User: Here is the target, a Cyanovirin-N domain-containing protein from Ceratobasidium theobromae: MHFTNLLAFAGASLVAVSGVQAANNFGTTCNSITMTSNNVLRASCRKVNGSYSTSTLDLNRCVVNNSGNLGCQSNGNYAYSCNYCGLVGSGSTTMSCQCSPGGHYTTLNLNNCVGNNDGSLTC

And here is the starting design, a 65-residue minibinder: QQDEEEQEIEDEGNEAYQQIRSNPGLSKEQKKKEQGQLQQEFLQVMREHLEKEKKKKKKKKKKKN

Predicted starting complex, target first:
Amino acid sequence: MHFTNLLAFAGASLVAVSGVQAANNFGTTCNSITMTSNNVLRASCRKVNGSYSTSTLDLNRCVVNNSGNLGCQSNGNYAYSCNYCGLVGSGSTTMSCQCSPGGHYTTLNLNNCVGNNDGSLTC
Amino acid sequence: QQDEEEQEIEDEGNEAYQQIRSNPGLSKEQKKKEQGQLQQEFLQVMREHLEKEKKKKKKKKKKKN
Repeated sequence: MHFTNLLAFAGASLVAVSGVQAANNFGTTCNSITMTSNNVLRASCRKVNGSYSTSTLDLNRCVVNNSGNLGCQSNGNYAYSCNYCGLVGSGSTTMSCQCSPGGHYTTLNLNNCVGNNDGSLTC
Repeated sequence: QQDEEEQEIEDEGNEAYQQIRSNPGLSKEQKKKEQGQLQQEFLQVMREHLEKEKKKKKKKKKKKN
């Protein structure tokens, strides 16, 4: 019995996922991933019919600043207290911000919060 | 979710940021320039860490016995 956290959690795990476990994971079906402002994510995402659709998402609907640390939370409104937000690299799904208090550097993998609903970014 | 190294990178970046901000020997323009350089270094270090973590996951799948 080792600390091998098995990737094959066969079912609901104790990880308190609010229905957003790997099922969100928009980076696996979307491309051209960019942020157009401090809080707006834009991507081209694959639809069920195989074509792609470009959409945007206000990440304030999905992300919270918890005392300087970004996390996933419905209507968390992180951008009211975070600045200089952007992806850590071209095509990355990880966002970096400097957040209150004190301009704290913090990052969040948006795959944890954001999914693709038939070509549209969602959380 | 966030590993210890990611937190250390953030902590080190924050410490460096505050040192620039509170340095009375720097003009406003010098502070802006150094903070921009720090941000670029922070992004680079974080990118490299995240890429290294991806490689570790690949090696676990291709474990050699």

Where do they meet?

Reply: Two binder helices lie against a patch of target strands and loops. The first runs along the target's Gly102 to Thr107. The second covers the target's Tyr105 and Thr107 and extends to Val88, Gly89 and Thr94. All structures and outcomes here are a model's predictions, plausible but untested. Each design is compared with the parent sequence, meaning the best one so far.

User: The binder's Leu43, in the second helix, rests on the target's Val88. Does Leu43 to Arg favour or disfavour binding?

Reply: It strongly favours predicted binding and becomes the parent sequence. The binder shifts, and Arg43 packs on the target's Gly86 and Val88 while hydrogen-bonding to Ser96 and the Tyr84 backbone. Arginine probably suits this spot because its long stem preserves the packing while its tip finds polar partners.

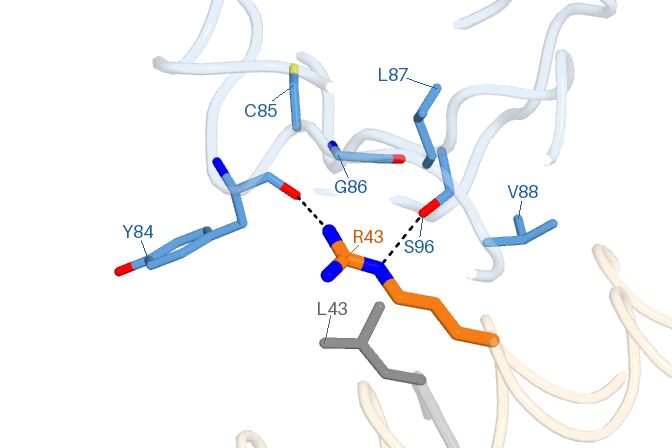
Leu43 to Arg near the target's Tyr84, Gly86, Val88 and Ser96, with the old side chain gray, the new one orange and target residues blue. Each close-up shows one of several predicted models, with close polar atoms joined by dashes; the text counts only contacts that most of the models share.

User: In the binder's first helix, Gly13 grazes the target's Tyr105, and Gln18 hydrogen-bonds to the Gly102 backbone. How would you rate Gly13 to Met with Gln18 to Tyr?

Reply: Very harmful, most likely. Met13 still only grazes Tyr105, Tyr18 finds no lasting partner, and the binder's Arg47 loses its bond to the target's Val88 backbone. The added bulk seems to buy little, though neither mutation can be blamed alone.

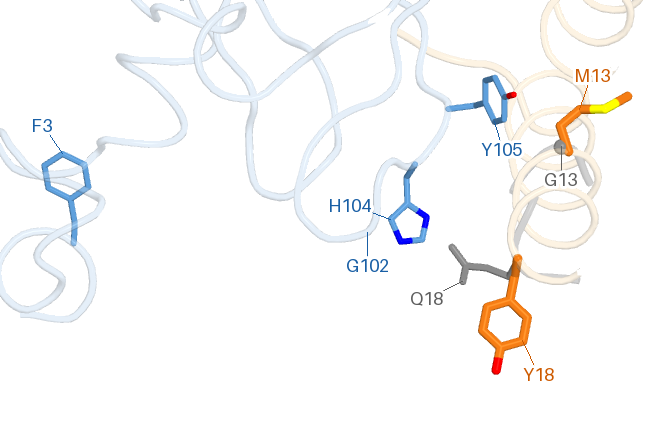
Gly13 to Met and Gln18 to Tyr, with the target's Gly102, His104 and Tyr105.

User: The binder's Tyr17, also in the first helix, lies against the target's Gly103. How does Tyr17 to Asn compare with the parent sequence?

Reply: It probably underperforms by a wide margin. Asn17 touches the target's Tyr105 instead, and the binder loses Gln18's bond to Gly102 and Phe42's packing on Ser96. Glycine leaves the target backbone exposed, and a broad ring may cover it better than a small amide can.

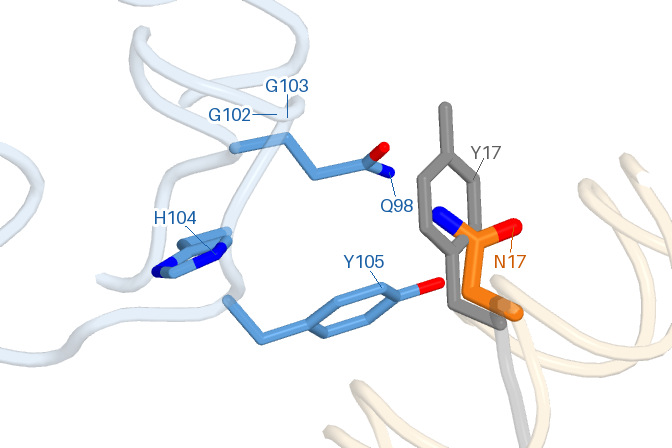
Tyr17 to Asn, with the target's Gly102, Gly103 and Tyr105.

User: The binder's Arg47, in the second helix, packs on the target's Val88 and Gly89 and hydrogen-bonds to the Val88 backbone. Would Arg47 to Ile bind any differently?

Reply: Essentially no differently, by prediction, so Arg47 stays. Ile47 keeps the packing without the bond, while the binder's Gln35 gains a bond to the target's Gln98. Covering this loop may matter more than bonding to it.

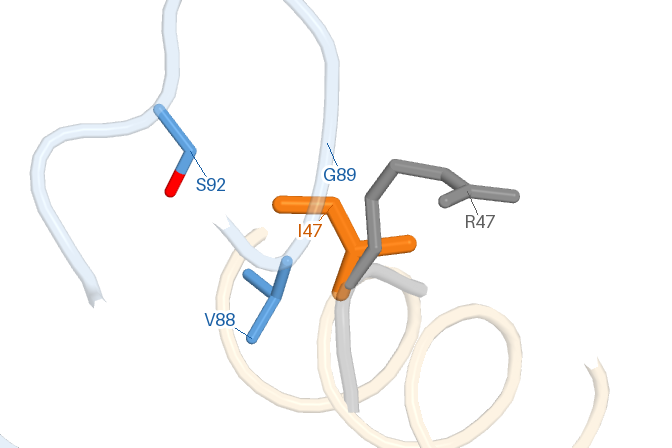
Arg47 to Ile, with the target's Val88, Gly89 and Ser92.

User: In that same helix, Phe42 sits on the target's Ser96, Tyr105 and Thr107, and Met46 on Val88 and Thr107. Should I expect Phe42 to Leu with Met46 to Arg to leave binding intact or change it?

Reply: Expect a change, much for the worse. The model no longer places the binder reliably, so there are no new contacts to trust. Both residues lie mid-interface, where losing a ring or burying a charge could each be costly.

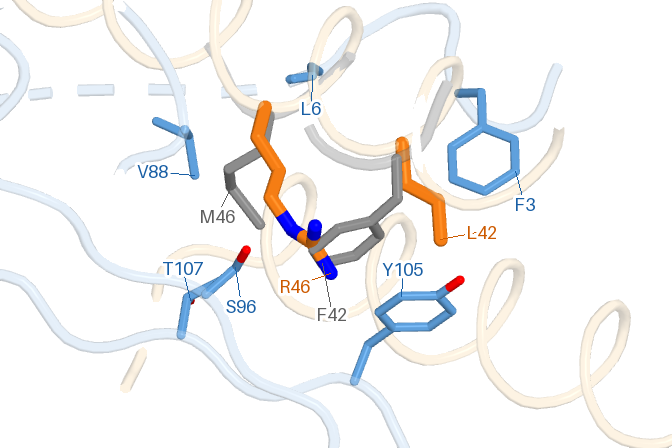
Phe42 to Leu and Met46 to Arg, laid onto the parent's pose, with the target's Val88, Ser96, Tyr105 and Thr107.

User: Does Phe42 to Leu alone, at that same contact with Ser96, Tyr105 and Thr107, favour or disfavour binding?

Reply: It strongly disfavours predicted binding, again leaving no dependable pose. This mutation is enough by itself to do the damage. Leucine is hydrophobic too, so the site probably needs the size and flat face of the ring to bridge the target's strands.

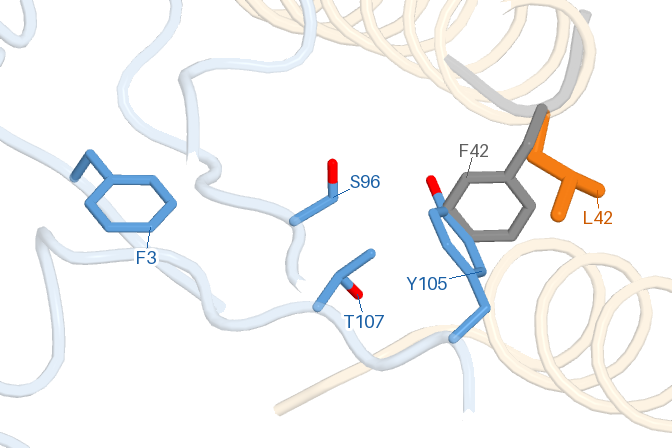
Phe42 to Leu, with the target's Ser96, Tyr105 and Thr107.

User: The binder's Glu12, in the first helix, has no consistent contact with the target. How would you rate Glu12 to Gly?

Reply: Harmful, most likely. Gly12 makes no lasting contact either, so the interface doesn't explain it. Glycine's flexibility may loosen the helix, especially beside the binder's Gly13.

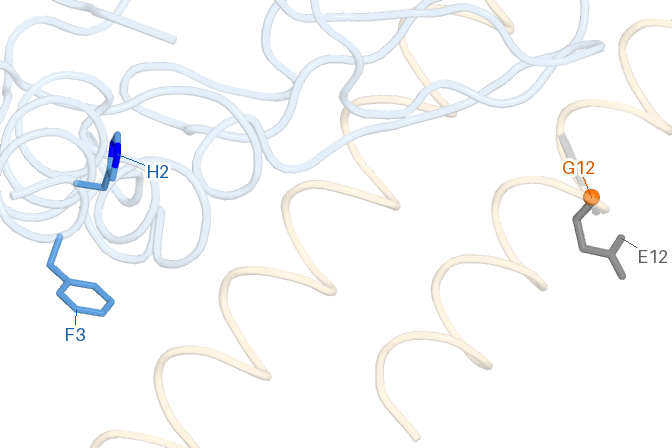
Glu12 to Gly, with the target's His2 and Phe3.

User: Back to the binder's Met46, on the target's Val88 and Thr107. How does Met46 to Gln compare with the parent sequence?

Reply: It probably falls far short, and the model cannot settle on a pose. Glutamine is about as long as methionine but polar, which suggests that the methyl groups of Val88 and Thr107 want a nonpolar neighbour. That would fit the earlier arginine too, though it came with another mutation.

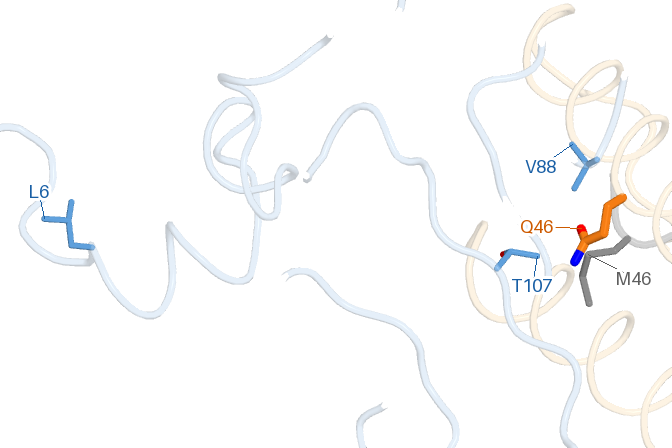
Met46 to Gln, with the target's Val88 and Thr107.

User: The binder's Gln39, in the second helix, packs on the target's Tyr105 and hydrogen-bonds to it through its own backbone. Would Gln39 to Arg bind any differently?

Reply: Yes, more strongly in the prediction, and this becomes the parent sequence. Arg39 keeps those contacts, adds packing on the target's Tyr84 and Gln98, and hydrogen-bonds to Gln98. The binder's Tyr17 also picks up Tyr105. Arginine's extra reach is the likely reason, and its flat, charged tip is well suited to aromatic surroundings.

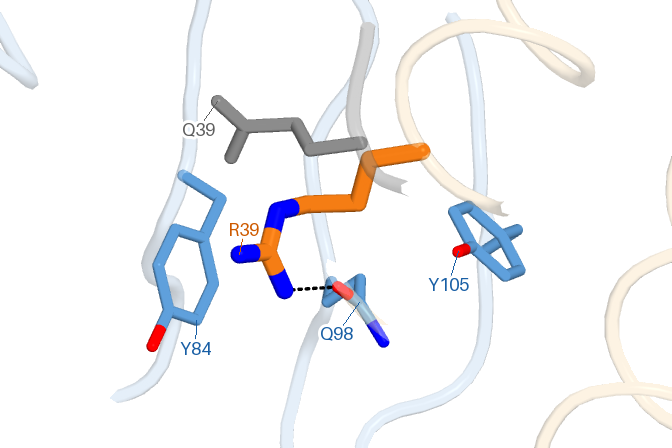
Gln39 to Arg, with the target's Tyr84, Gln98 and Tyr105.

User: The binder's Tyr17 now touches the target's Gly103 and Tyr105, and Leu38, in the second helix, also meets Tyr105. Should I expect Tyr17 to Ile with Leu38 to Ile to leave binding intact?

Reply: Expect it to change sharply for the worse, with no reliable placement of the binder. Isoleucine branches close to the backbone and may fit poorly around Tyr105, but the two mutations' effects cannot be separated.

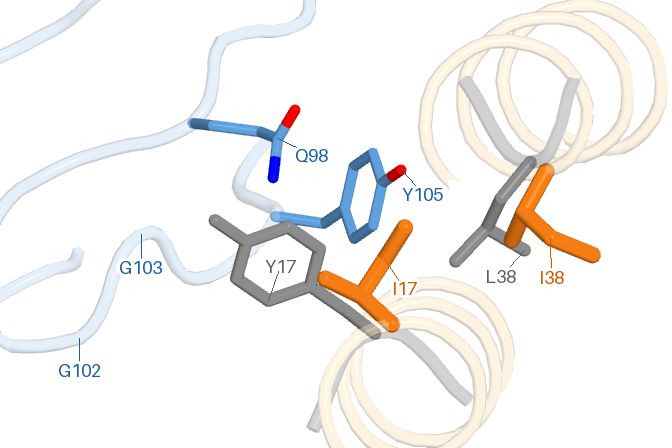
Tyr17 to Ile and Leu38 to Ile, laid onto the parent's pose, with the target's Gln98, Gly103 and Tyr105.

User: The binder's Gly13 still just brushes the target's Tyr105, and Gln18 bonds to the Gly102 backbone. Does Gly13 to Ala with Gln18 to Asp favour or disfavour binding?

Reply: The pair favours predicted binding and joins the parent sequence. Ala13 packs on Tyr105, while Asp18 packs against and hydrogen-bonds to the target's His104. A methyl may fill a small gap and steady the helix, and a carboxylate is a natural partner for histidine. Either or both could account for the gain.

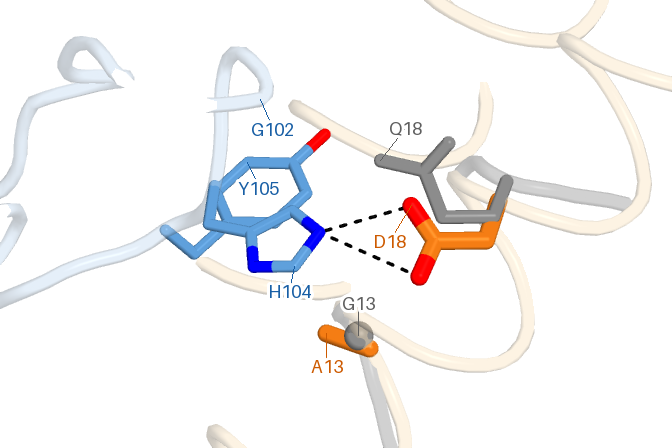
Gly13 to Ala and Gln18 to Asp, with the target's Gly102, His104 and Tyr105.

User: In this parent, the binder's Tyr17 rests on the target's Gly103. How would you rate Tyr17 to Asn here?

Reply: Harmful, most likely, though by a smaller margin than before. The binder shifts and Asn17 meets the target's Tyr105. The binder's Asn14 gains a bond to His104, but Asp18 loses its hold on that histidine and Arg39 stops packing on Tyr105. The ring seems to help keep neighbouring contacts aligned.

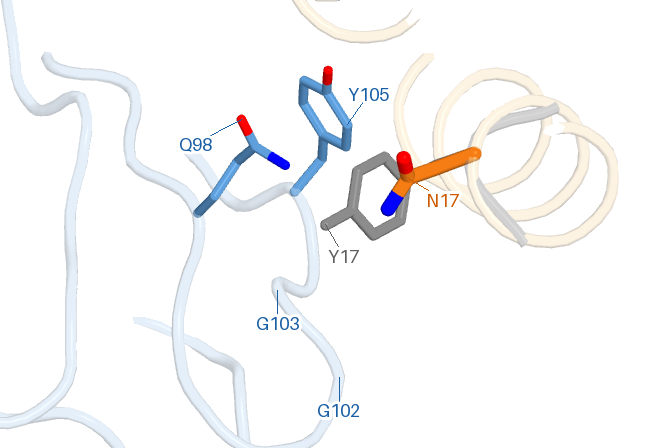
Tyr17 to Asn, with the old binder laid onto the new pose and the target's Gly102, Gly103 and Tyr105 drawn.

User: The binder's Arg21, further along the first helix, only skims the target's Gly102. How does Arg21 to Lys compare with the parent sequence?

Reply: It probably matches it, and Arg21 stays. Lys21 hydrogen-bonds to the Gly102 backbone, but at this exposed edge the bond may be worth little more than one to water.

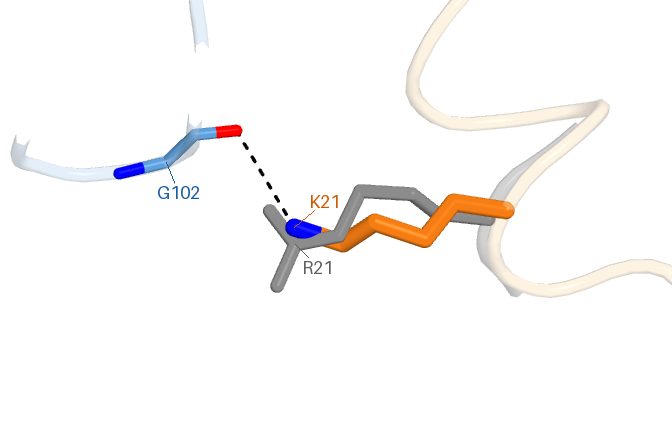
Arg21 to Lys, with the target's Gly102.

User: The binder's Glu10, in the first helix, hydrogen-bonds to both the side chain and backbone of the target's Thr107. Would Glu10 to Val bind any differently?

Reply: The predicted binding is essentially the same, so Glu10 stays. The pose shifts and Val10 hardly reaches the target's Tyr105, but the binder's Glu6, a turn away, now bonds to Thr107. That replacement may offset the loss.

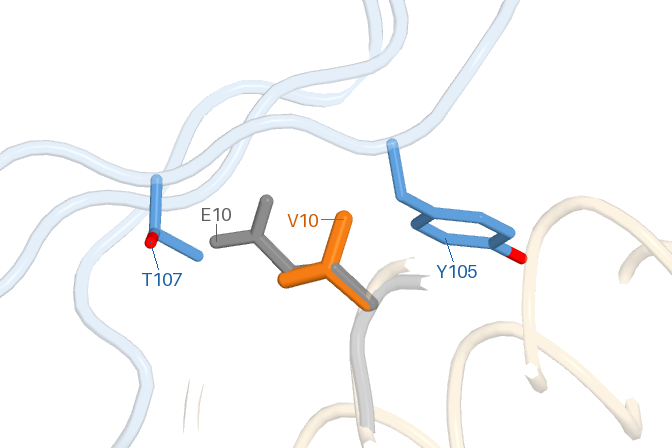
Glu10 to Val, with the old binder laid onto the new pose and the target's Tyr105 and Thr107 drawn.

User: The binder's Lys63, near the end of the second helix, has no regular target partner. Should I expect Lys63 to Leu to leave binding intact?

Reply: Expect it to stay intact, with no gain to carry forward. Leu63 is also away from the target, presumably too far for its chemistry to matter.

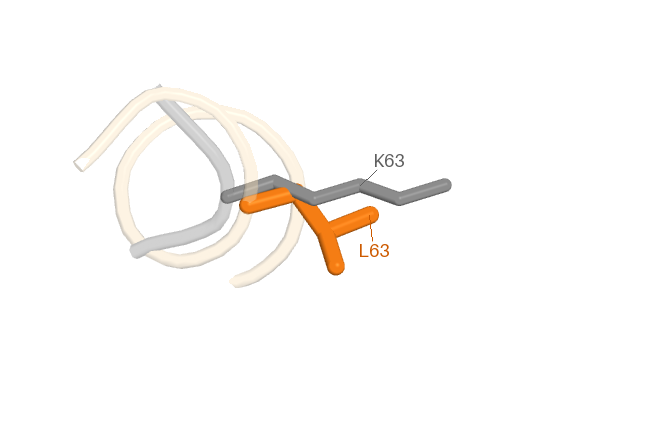
Lys63 to Leu, with no target residue close enough to draw.

User: The binder's Tyr17 covers the target's Gly103, and Phe42 covers Ser96, Tyr105 and Thr107. Does Tyr17 to Glu with Phe42 to Asn favour or disfavour binding?

Reply: It heavily disfavours predicted binding, and no credible pose emerges. Replacing both rings with smaller polar groups probably strips packing from both helices, though each mutation's share is unknown.

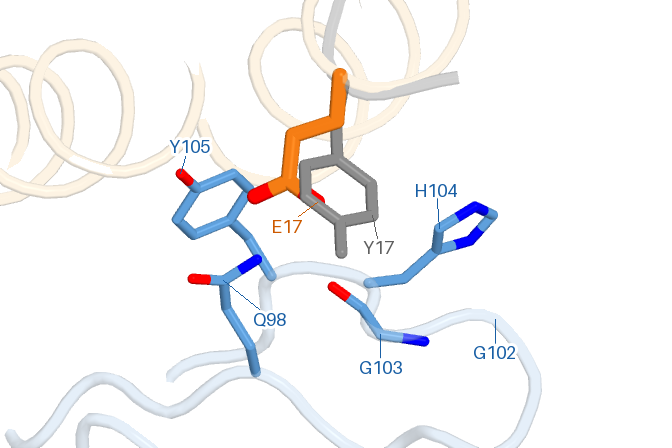
Tyr17 to Glu, laid onto the parent's pose, with the target's Gly103, His104 and Tyr105.

User: How would you rate Tyr17 to Pro alone, at that same contact with the target's Gly103?

Reply: Severely harmful, most likely, with the binder's position left uncertain. Besides removing the ring, proline cannot donate the backbone hydrogen bond a helix needs, so it may distort the first helix.

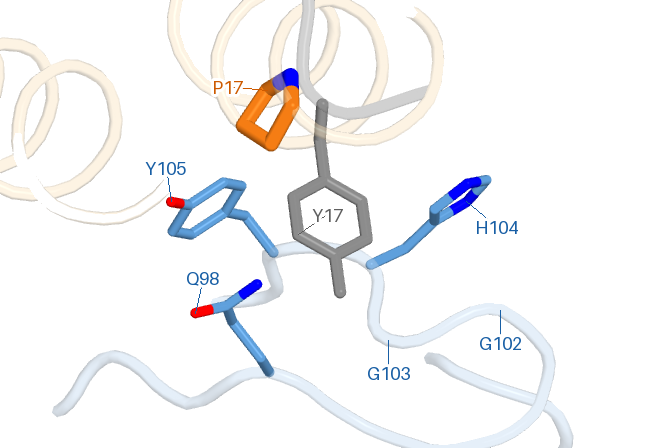
Tyr17 to Pro, laid onto the parent's pose, with the target's Gly102, Gly103 and Tyr105.

User: The binder's Glu10 bonds to the target's Thr107, while Lys33, in the second helix, has no stable target contact. How does Glu10 to Val with Lys33 to Met compare with the parent sequence?

Reply: It probably matches it, and neither mutation is kept. Val10 lightly touches the target's Tyr105 and Thr107, and Met33 finds no partner. The binder's Glu6 again bonds to Thr107, supporting the idea that it can stand in for Glu10.

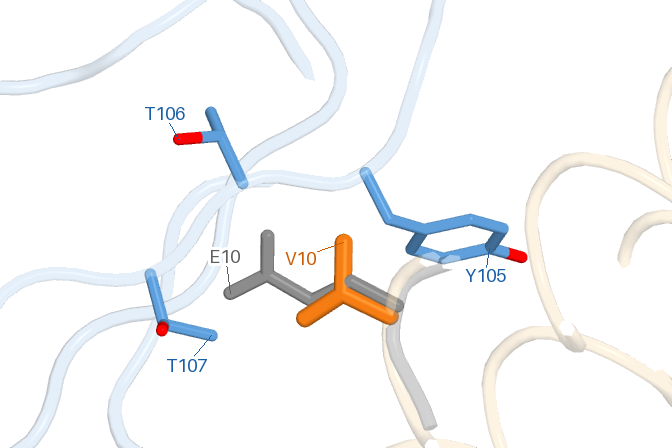
Glu10 to Val, with the target's Tyr105, Thr106 and Thr107.

User: Which design comes out best overall?

Reply: The one carrying Gly13 to Ala, Gln18 to Asp, Gln39 to Arg and Leu43 to Arg. It is predicted to bind far better than the start, with a confidently modelled interface: QQDEEEQEIEDEANEAYDQIRSNPGLSKEQKKKEQGQLRQEFRQVMREHLEKEKKKKKKKKKKKN

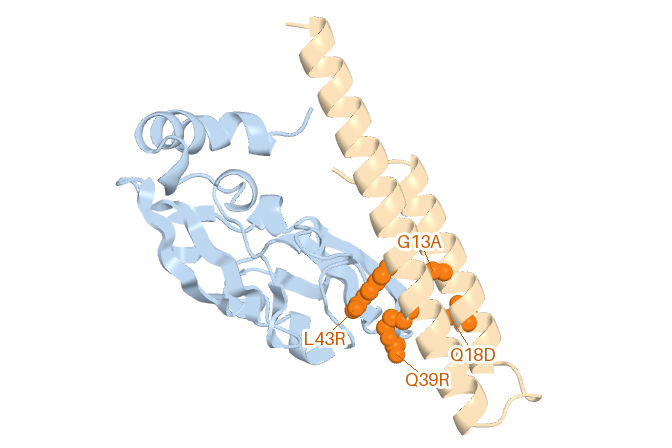
The final complex, with the target pale blue, the binder pale orange and side chains that differ from the start as orange spheres.

User: What does this target want from a binder?

Reply: The predictions favour a well-packed centre with polar contacts around it. The centre uses aromatic rings at binder positions 42, over the target's Ser96, Tyr105 and Thr107, and 17, over Gly103, plus a nonpolar Met46 against Val88. Long arginines suit binder position 43, reaching the target's Ser96 and Tyr84 backbone, and position 39, reaching Gln98 and Tyr84. Small Ala13 beside the target's Tyr105 and acidic Asp18 beside His104 are favoured as a pair. The binder's Asn14, Leu38 and Leu50 also make contact, but their individual worth is untested.

Binder positions 10, 21, 33, 47 and 63 tolerate the replacements tried. The predictions argue against shrinking either ring, making position 46 polar, combining bulky residues at 13 and 18, or introducing glycine or proline into the first helix.